Substitutions in a nanobody against a P27 family phage terminase small subunit

The target was a phage terminase small subunit of the P27 family, from Dysgonomonas.

Target sequence: MAVKFRIPKNVSPETSKFIRDVLKELNNKGTIQDIDLGALNMLTVSYEMYFQAGAKLLKDGPLTKNKYGDIIPHPAQTIATKNYAQVMKIMTEYGLTIKSRTSMKTVSTEGQEKSSLDKFFDGKK

Starting nanobody, numbered sequentially rather than by an antibody scheme: QVQLVETGGGLVQAGGSLRLSCAASGRTFDTLTVAWFRQAPGTEREFVALILWDGRTNYADSVKGRFVISRDNDKNMAYLQMNSLKSEDTAIYYCGATNILSTSGDLREEDFDYWGQGTQVTVSS

Structure prediction before any mutation:
């Protein structure tokens, strides 16, 4: 089924590359539909939030001080953790991890041959 | 934000060739679908050709076999090679871009968010 997905503006180049790769893989499976666009949007936003929070943590470290001088977890830790969980959940539901992709591929089919270009897009069913 | 500038237009004899170029500013050019549209005086802008972010192409029937669209993501450039030009090809040619990821390439003028200023192509009989 043909679908149109508008990548949210102002996402990082890293997030843009990620969602492009995701759409290529889902299109190769031939099962993506308009109702899946909501999941793609949630995946894009969650990945971007995870990416930004992770970058902040790498720069600042995992700890910070509150107004009393106590050492506490950096606020970005919760943002990173929650969005990482959402990213992984969506990727697993769509068979985008090695384990879930292998399981789904074994059930449906694998490796129709020939066509060096089919690796990018296969309009199969 | 993406800005587009077209070049390569001019006067050419019927049967001749021209190559249009579309230069893009912005670090996300490789994520965009790029298209050429054209507009003759007194007409609406009409689709000519597009090249998807993954390199697939679609052409209007009126130019199929005569025009070739291509892209060079390293240079942030898209090209339209126009061969066997006819007087009917006389128009202002516009480069457009969108961050809509289409699985089919079924994109319409309203799907494009960024536009260049246009370049005139005139085909003398």
């Amino acid at each position: 089924m043909a679908v149109k997905f508008r990548i949210p503006k102002n996402v990082s180049p890293e997030t843009s590359k990620f969602i492009r790769d995701v759409l290529k893989e889902l299109n190769n499976k031939g099962t993506i539909q308009d109702i899946d666009l909501g999941a793609l949007n949630m995946l894009t936003v969650s990945y971007e939030m995870y990416f930004q929070a992770g970058a902040k943590l790498l720069k600042d470290g995992p700890l910070t001080k509150n107004k009393y001088g106590d050492i506490i977890p950096h606020p970005a830790q919760t943002i990173a953790t929650k969005n990482y969980a959402q990213v992984m959940k969506i990727m697993t539901e769509y068979g985008l991890t090695i384990k879930s992709r292998t399981s789904m591929k074994t059930v449906s089919t694998e490796g129709q041959e020939k066509s060096s270009l089919d690796k990018f897009f296969d309009g199969k069913k | 934000q993406v800005q587009l500038v077209e070049t390569g237009g001019g006067l050419v004899q019927a049967g001749g060739s021209l190559r249009l170029s579309c230069a893009a500013s912005g670090r996300t050019f490789d994520t965009l679908t790029v298209a050429w549209f054209r507009q003759a005086p007194g007409t609406e802008r009409e689709f000519v050709a597009l090249i998807l972010w993954d390199g697939r192409t679609n052409y209007a029937d009126s130019v199929k076999g005569r025009f070739v669209i291509s892209r060079d993501n390293d240079k942030n450039m898209a090209y339209l090679q126009m061969n066997s030009l006819k007087s009917e090809d006389t128009a202002i040619y516009y480069c457009g871009a969108t961050n809509i990821l289409s699985t089919s390439g079924d994109l319409r003028e309203e799907d494009f968010d960024y536009w260049g200023q246009g370049t005139q192509v005139t085909v003398s009989s």

All structures and binding outcomes below were predicted by computer, not measured.

The first mutant, L32A+T33D in CDR1, scored above the starting design and became the baseline. Neither original residue had touched the target steadily, and nor did Ala32, but Asp33 formed a salt bridge with target Arg20. This charge pairing may have helped, although the pose also shifted and neither substitution was tested alone.

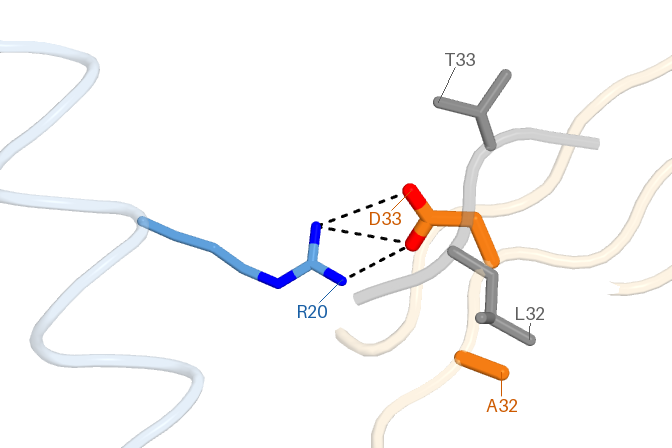
L32A+T33D near target Arg20, with old side chains in gray, new ones in orange and target residues in blue. The close-ups each come from a single predicted structure, whose polar contacts are dashed; the discussion ignores those that don't recur across predictions.

W53S+I100S+L101F ranked lower and was dropped. Binder Trp53 had rested against target Lys17 and Arg20, and binder Ile100 against target Lys4 and Arg6, whereas the small serines only grazed the surface. Phe101 kept the leucine's backbone hydrogen bond to target Phe5. Reduced packing at the serines was a plausible cause.

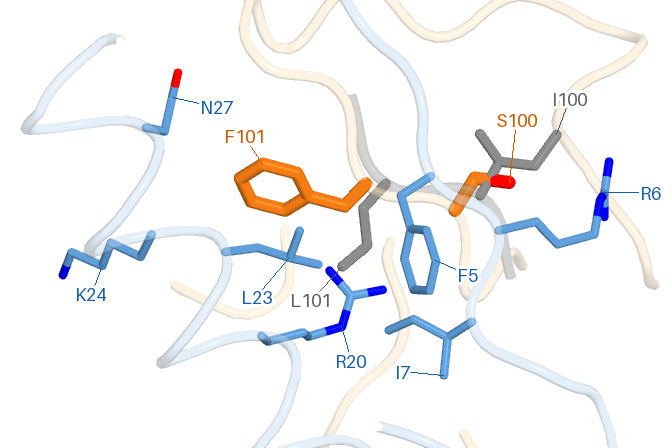
I100S and L101F among target Phe5, Arg6, Arg20, Leu23 and Asn27.

D33Q scored level with the baseline, so Asp33 stayed. The neutral glutamine gave up the salt bridge to target Arg20, while binder Asp30 gained a backbone hydrogen bond to that arginine. The bridge therefore appeared replaceable, and an incomplete explanation of the earlier gain.

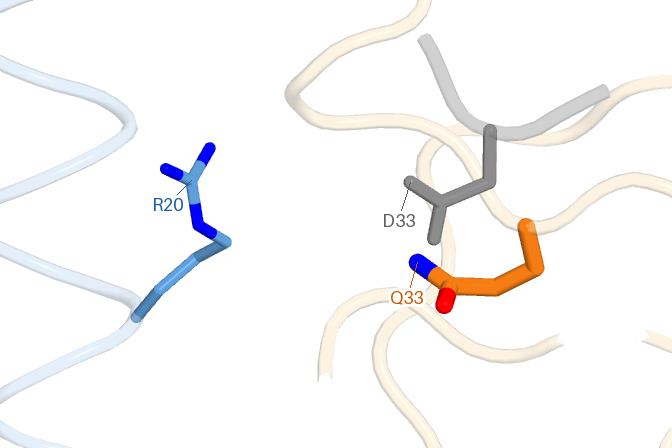
D33Q beside target Arg20.

R27F+D33L produced a large predicted loss. Binder Arg27 had only brushed target Asn10, Asp33 had paired with target Arg20, and neither hydrophobic replacement found a steady partner. Since glutamine had lost the same bridge without penalty, the contacts did not explain the size of the drop.

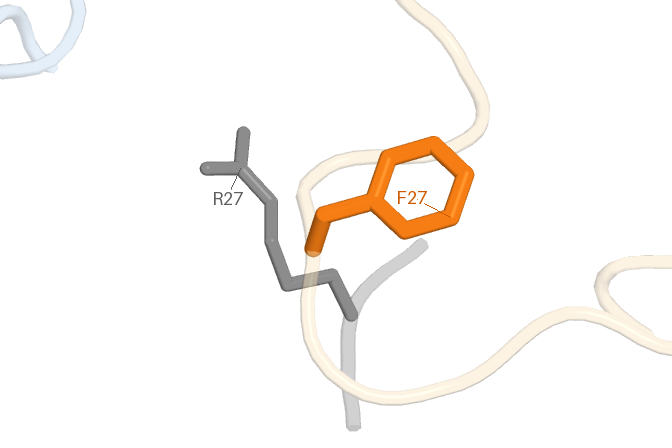
R27F, with the old binder overlaid on the new pose and no target residue near enough to draw.

Y114E, in CDR3, left the ranking essentially unchanged and was not kept. Glutamate turned the tyrosine's marginal contact with target Lys9 into a salt bridge. Such a pair on a loop may barely repay the cost of displacing water from both charges.

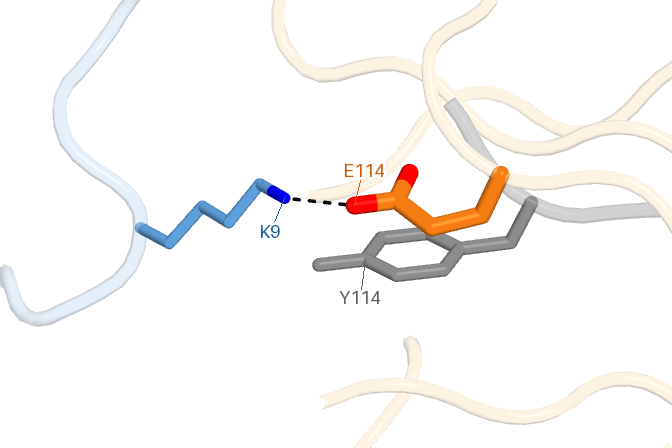
Y114E beside target Lys9.

L101F alone ranked higher and was carried forward. The phenylalanine retained the backbone bond to target Phe5 and the packing with Leu23, but exchanged contacts with target Ile7 and Arg20 for Asn27. Binder Thr103 also reached target Ile32, and binder Asp54 paired with target Lys24. The larger ring apparently fitted this part of the helix better, which pointed to one or both serines as the source of the earlier triple mutant's loss.

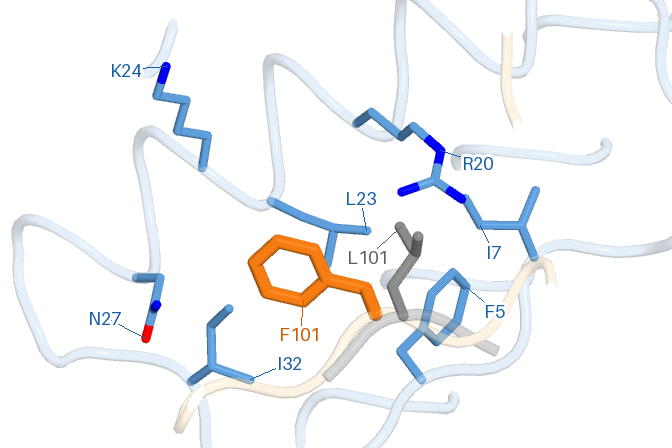
L101F among target Phe5, Ile7, Arg20, Leu23, Asn27 and Ile32.

With T31R, the design scored about the same, and Thr31 was retained. Arginine preserved the packing against target Ser16 and a backbone hydrogen bond to Arg20, but lost the contact with target Pro13 and the hydrogen bond to Ser16. Those interactions seemed to contribute little.

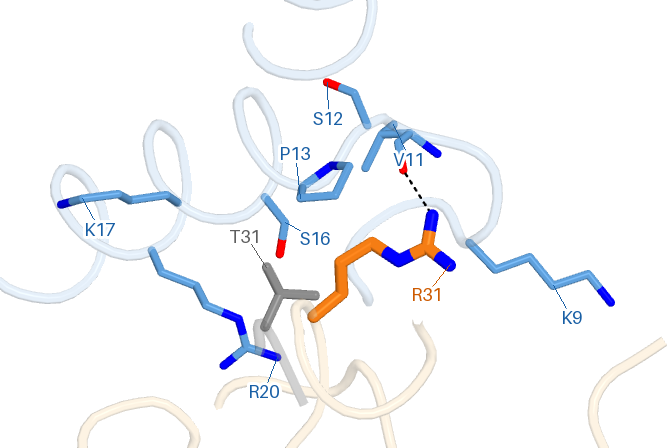
T31R near target Pro13, Ser16 and Arg20.

F29S+W53Y+R56H gave a predicted gain and became the new baseline. Ser29 hydrogen-bonded to the backbone of target Val11, where phenylalanine had made no steady contact. In CDR2, Tyr53 lay against target Arg20 as tryptophan had, and added packing and a hydrogen bond with target Asp21. His56 replaced an arginine whose positive charge had sat close to target Lys24. The new hydrogen bonds and the relief of repulsion could each have contributed.

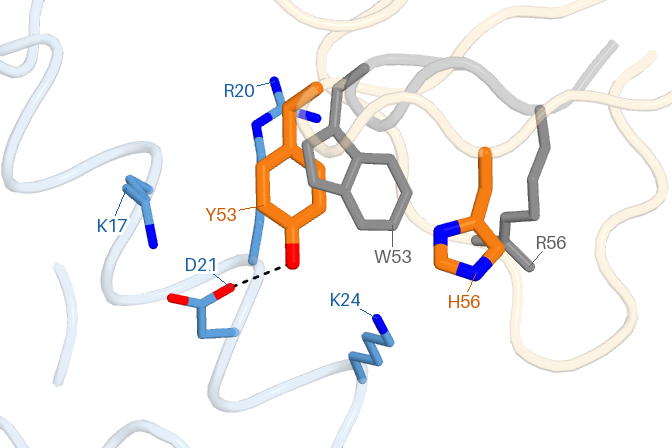
W53Y and R56H facing target Lys17, Arg20, Asp21 and Lys24.

I100L+Y114E scored below this baseline. Leu100 kept the isoleucine's contacts with target Lys4 and Arg6 and added Phe5, while Glu114 again bridged to target Lys9. Because Y114E had been neutral on an earlier baseline, I100L was the likelier cause. Beta-branched isoleucine may better support the extended backbone that CDR3 needs alongside the target strand.

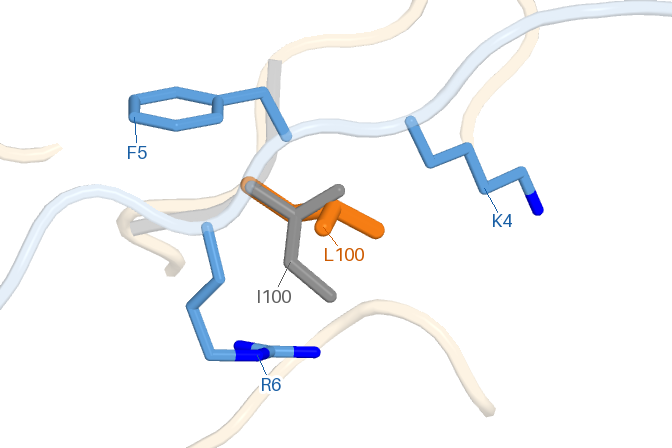
I100L against target Lys4, Phe5 and Arg6.

D33E+Y114F ranked lower. Glu33 kept the negative charge but lost the salt bridge to target Arg20, and the bridge from binder Asp54 to target Lys24 also disappeared. Phe114, like tyrosine, hardly reached target Lys9. Length alone could not account for the result, as the similarly sized glutamine had been tolerated at position 33, and an effect of Y114F could not be excluded.

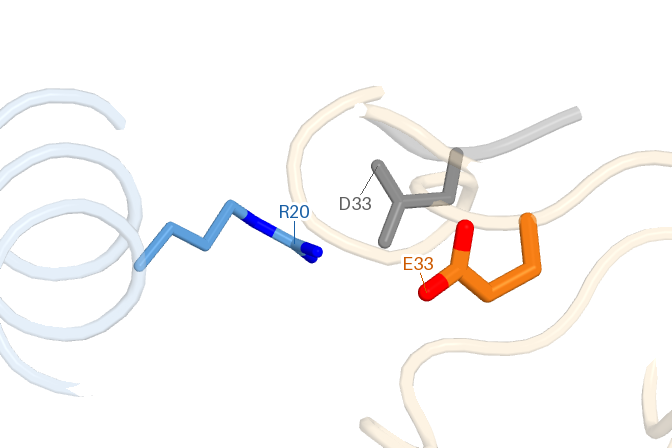
D33E beside target Arg20.

A predicted loss followed the single substitution D111P. The aspartate had packed against target Lys4 and paired with its charge, whereas proline made no steady contact. Binder Glu110 took over the salt bridge, but binder Ile100 and Ser102 lost their packing with the lysine. The neighboring acid seemed an incomplete substitute, and proline may also have distorted the loop.

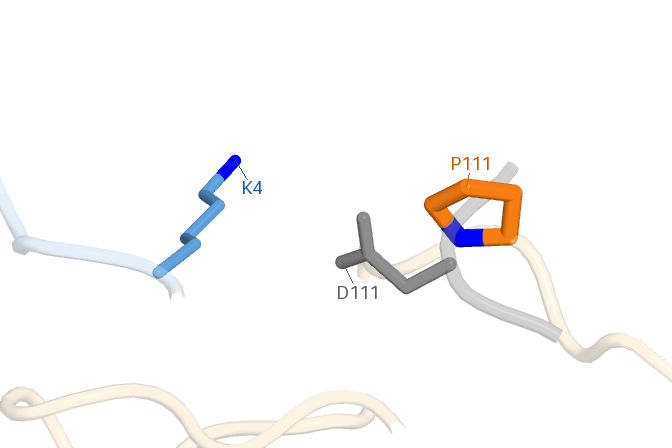
D111P beside target Lys4.

F101N+Y114N scored far below the baseline. No reliable pose was obtained, so the new contacts could not be assessed. Binder Phe101 had covered target Leu23, Lys24 and Asn27, while Tyr114 had only skimmed target Lys9. Replacing the ring at position 101 with a small polar amide was thus the more probable cause.

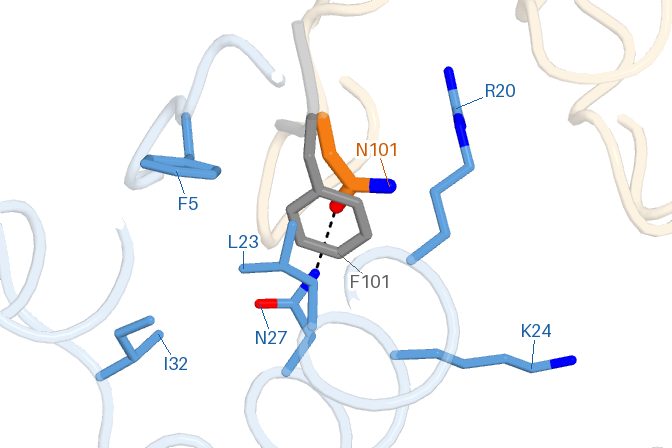
F101N with target Phe5, Leu23, Lys24 and Asn27.

Y53N+D113E ranked lower, and the pose shifted. Asn53 hydrogen-bonded to target Ser16 in place of the tyrosine's contacts with Arg20 and Asp21. Binder Asp113 had bridged both Arg6 and Lys9 of the target, but Glu113 engaged only Arg6. Either the missing ring or the longer acid could have been responsible.

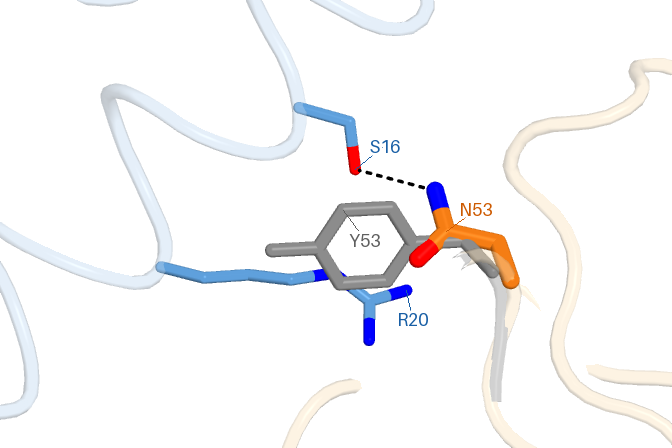
Y53N near target Ser16 and Arg20, with the old binder overlaid on the new pose.

For D54Y+F101H+T103A, the predicted loss was large. Tyr54 lay against target Arg20 and Lys24 but could not keep the salt bridge to the lysine. His101 still contacted target Phe5 and Leu23 and hydrogen-bonded to Asn27, though it packed less widely than phenylalanine. Thr103 had hydrogen-bonded to target Val3 and Asn27 and packed against both and Ile32, whereas alanine made only faint contact. Several anchors were disturbed together, so none could be singled out.

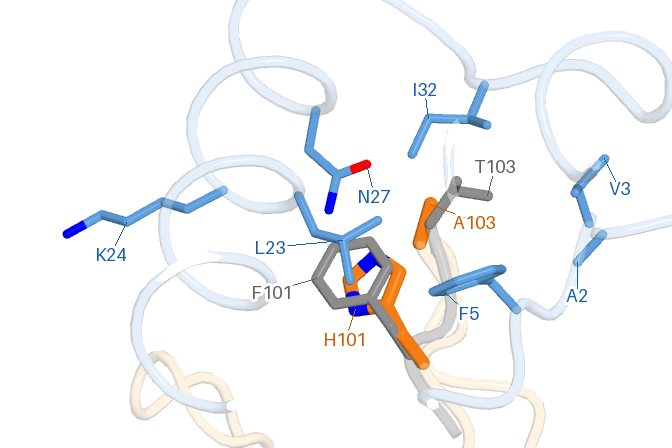
F101H and T103A among target Val3, Phe5, Leu23, Asn27 and Ile32.

Y53L+D54Q+D113L scored below the baseline. Leu53 still touched target Arg20 but lost Asp21, Gln54 lost target Lys24, and Leu113 rested on target Arg6 without either former salt bridge. Binder Asp33 and Asn99 also lost their polar bonds to target Arg20. Removing two acids probably weakened the match to this basic surface.

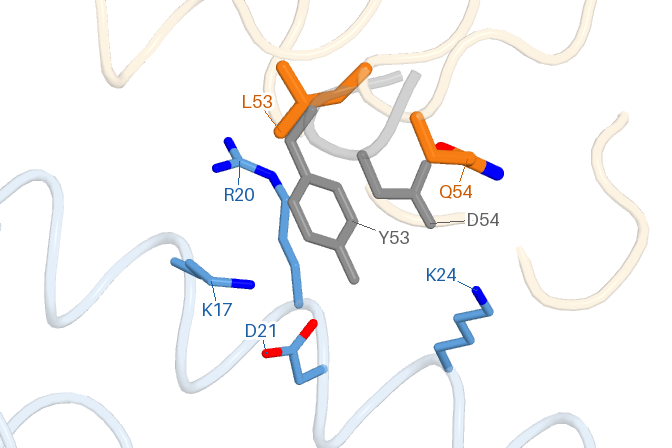
Y53L and D54Q facing target Lys17, Arg20, Asp21 and Lys24.

D33N+F101P+Y114F ranked far lower, and the binder could not be placed with confidence. Proline lacks both the aromatic ring and a backbone NH, so at position 101 it would be expected to disrupt helix packing and pairing with target Phe5. Asn33 also removed a charge facing target Arg20, and Phe114 a hydroxyl near target Lys9, but their shares were unresolved.

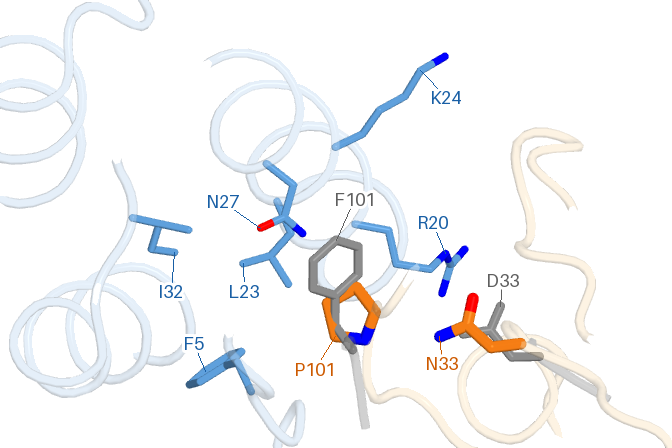
D33N and F101P with target Phe5, Arg20, Leu23, Lys24 and Asn27.

The best design overall carried F29S+L32A+T33D+W53Y+R56H+L101F. It ranked far above the starting nanobody, and its interface was predicted with confidence.

Final sequence: QVQLVETGGGLVQAGGSLRLSCAASGRTSDTADVAWFRQAPGTEREFVALILYDGHTNYADSVKGRFVISRDNDKNMAYLQMNSLKSEDTAIYYCGATNIFSTSGDLREEDFDYWGQGTQVTVSS

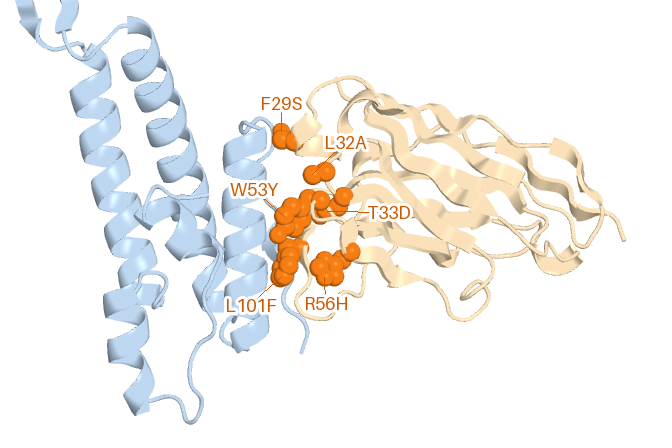
The final complex, with the target in pale blue, the binder in pale orange and side chains that differ from the start as orange spheres.

Taken together, the predictions favored a CDR3 that paired its backbone with the target's N-terminal segment, with binder Asn99, Phe101 and Thr103 opposite target Ile7, Phe5 and Val3. The clearest single preference was phenylalanine at position 101, against target Leu23, Lys24 and Asn27. Combined substitutions also pointed to beta-branched residues at 100 and 103, tyrosine at 53 against target Arg20 and Asp21, and possibly a small hydrogen-bonding residue at 29.

Around this core, the predictions favored acids facing the target's basic residues: binder Asp111 for target Lys4, Asp113 for target Arg6 and Lys9, Asp54 for target Lys24, and Asp33 for target Arg20, although glutamine served about as well at 33. Arginine at 31 and glutamate at 114 added nothing evident. The predictions disfavored proline at 111 and, on the evidence of combined substitutions, polar residues or proline at 101, smaller side chains at 53, 100 and 103, hydrophobic residues at 27 and 33 together, and possibly a positive charge at 56 beside target Lys24.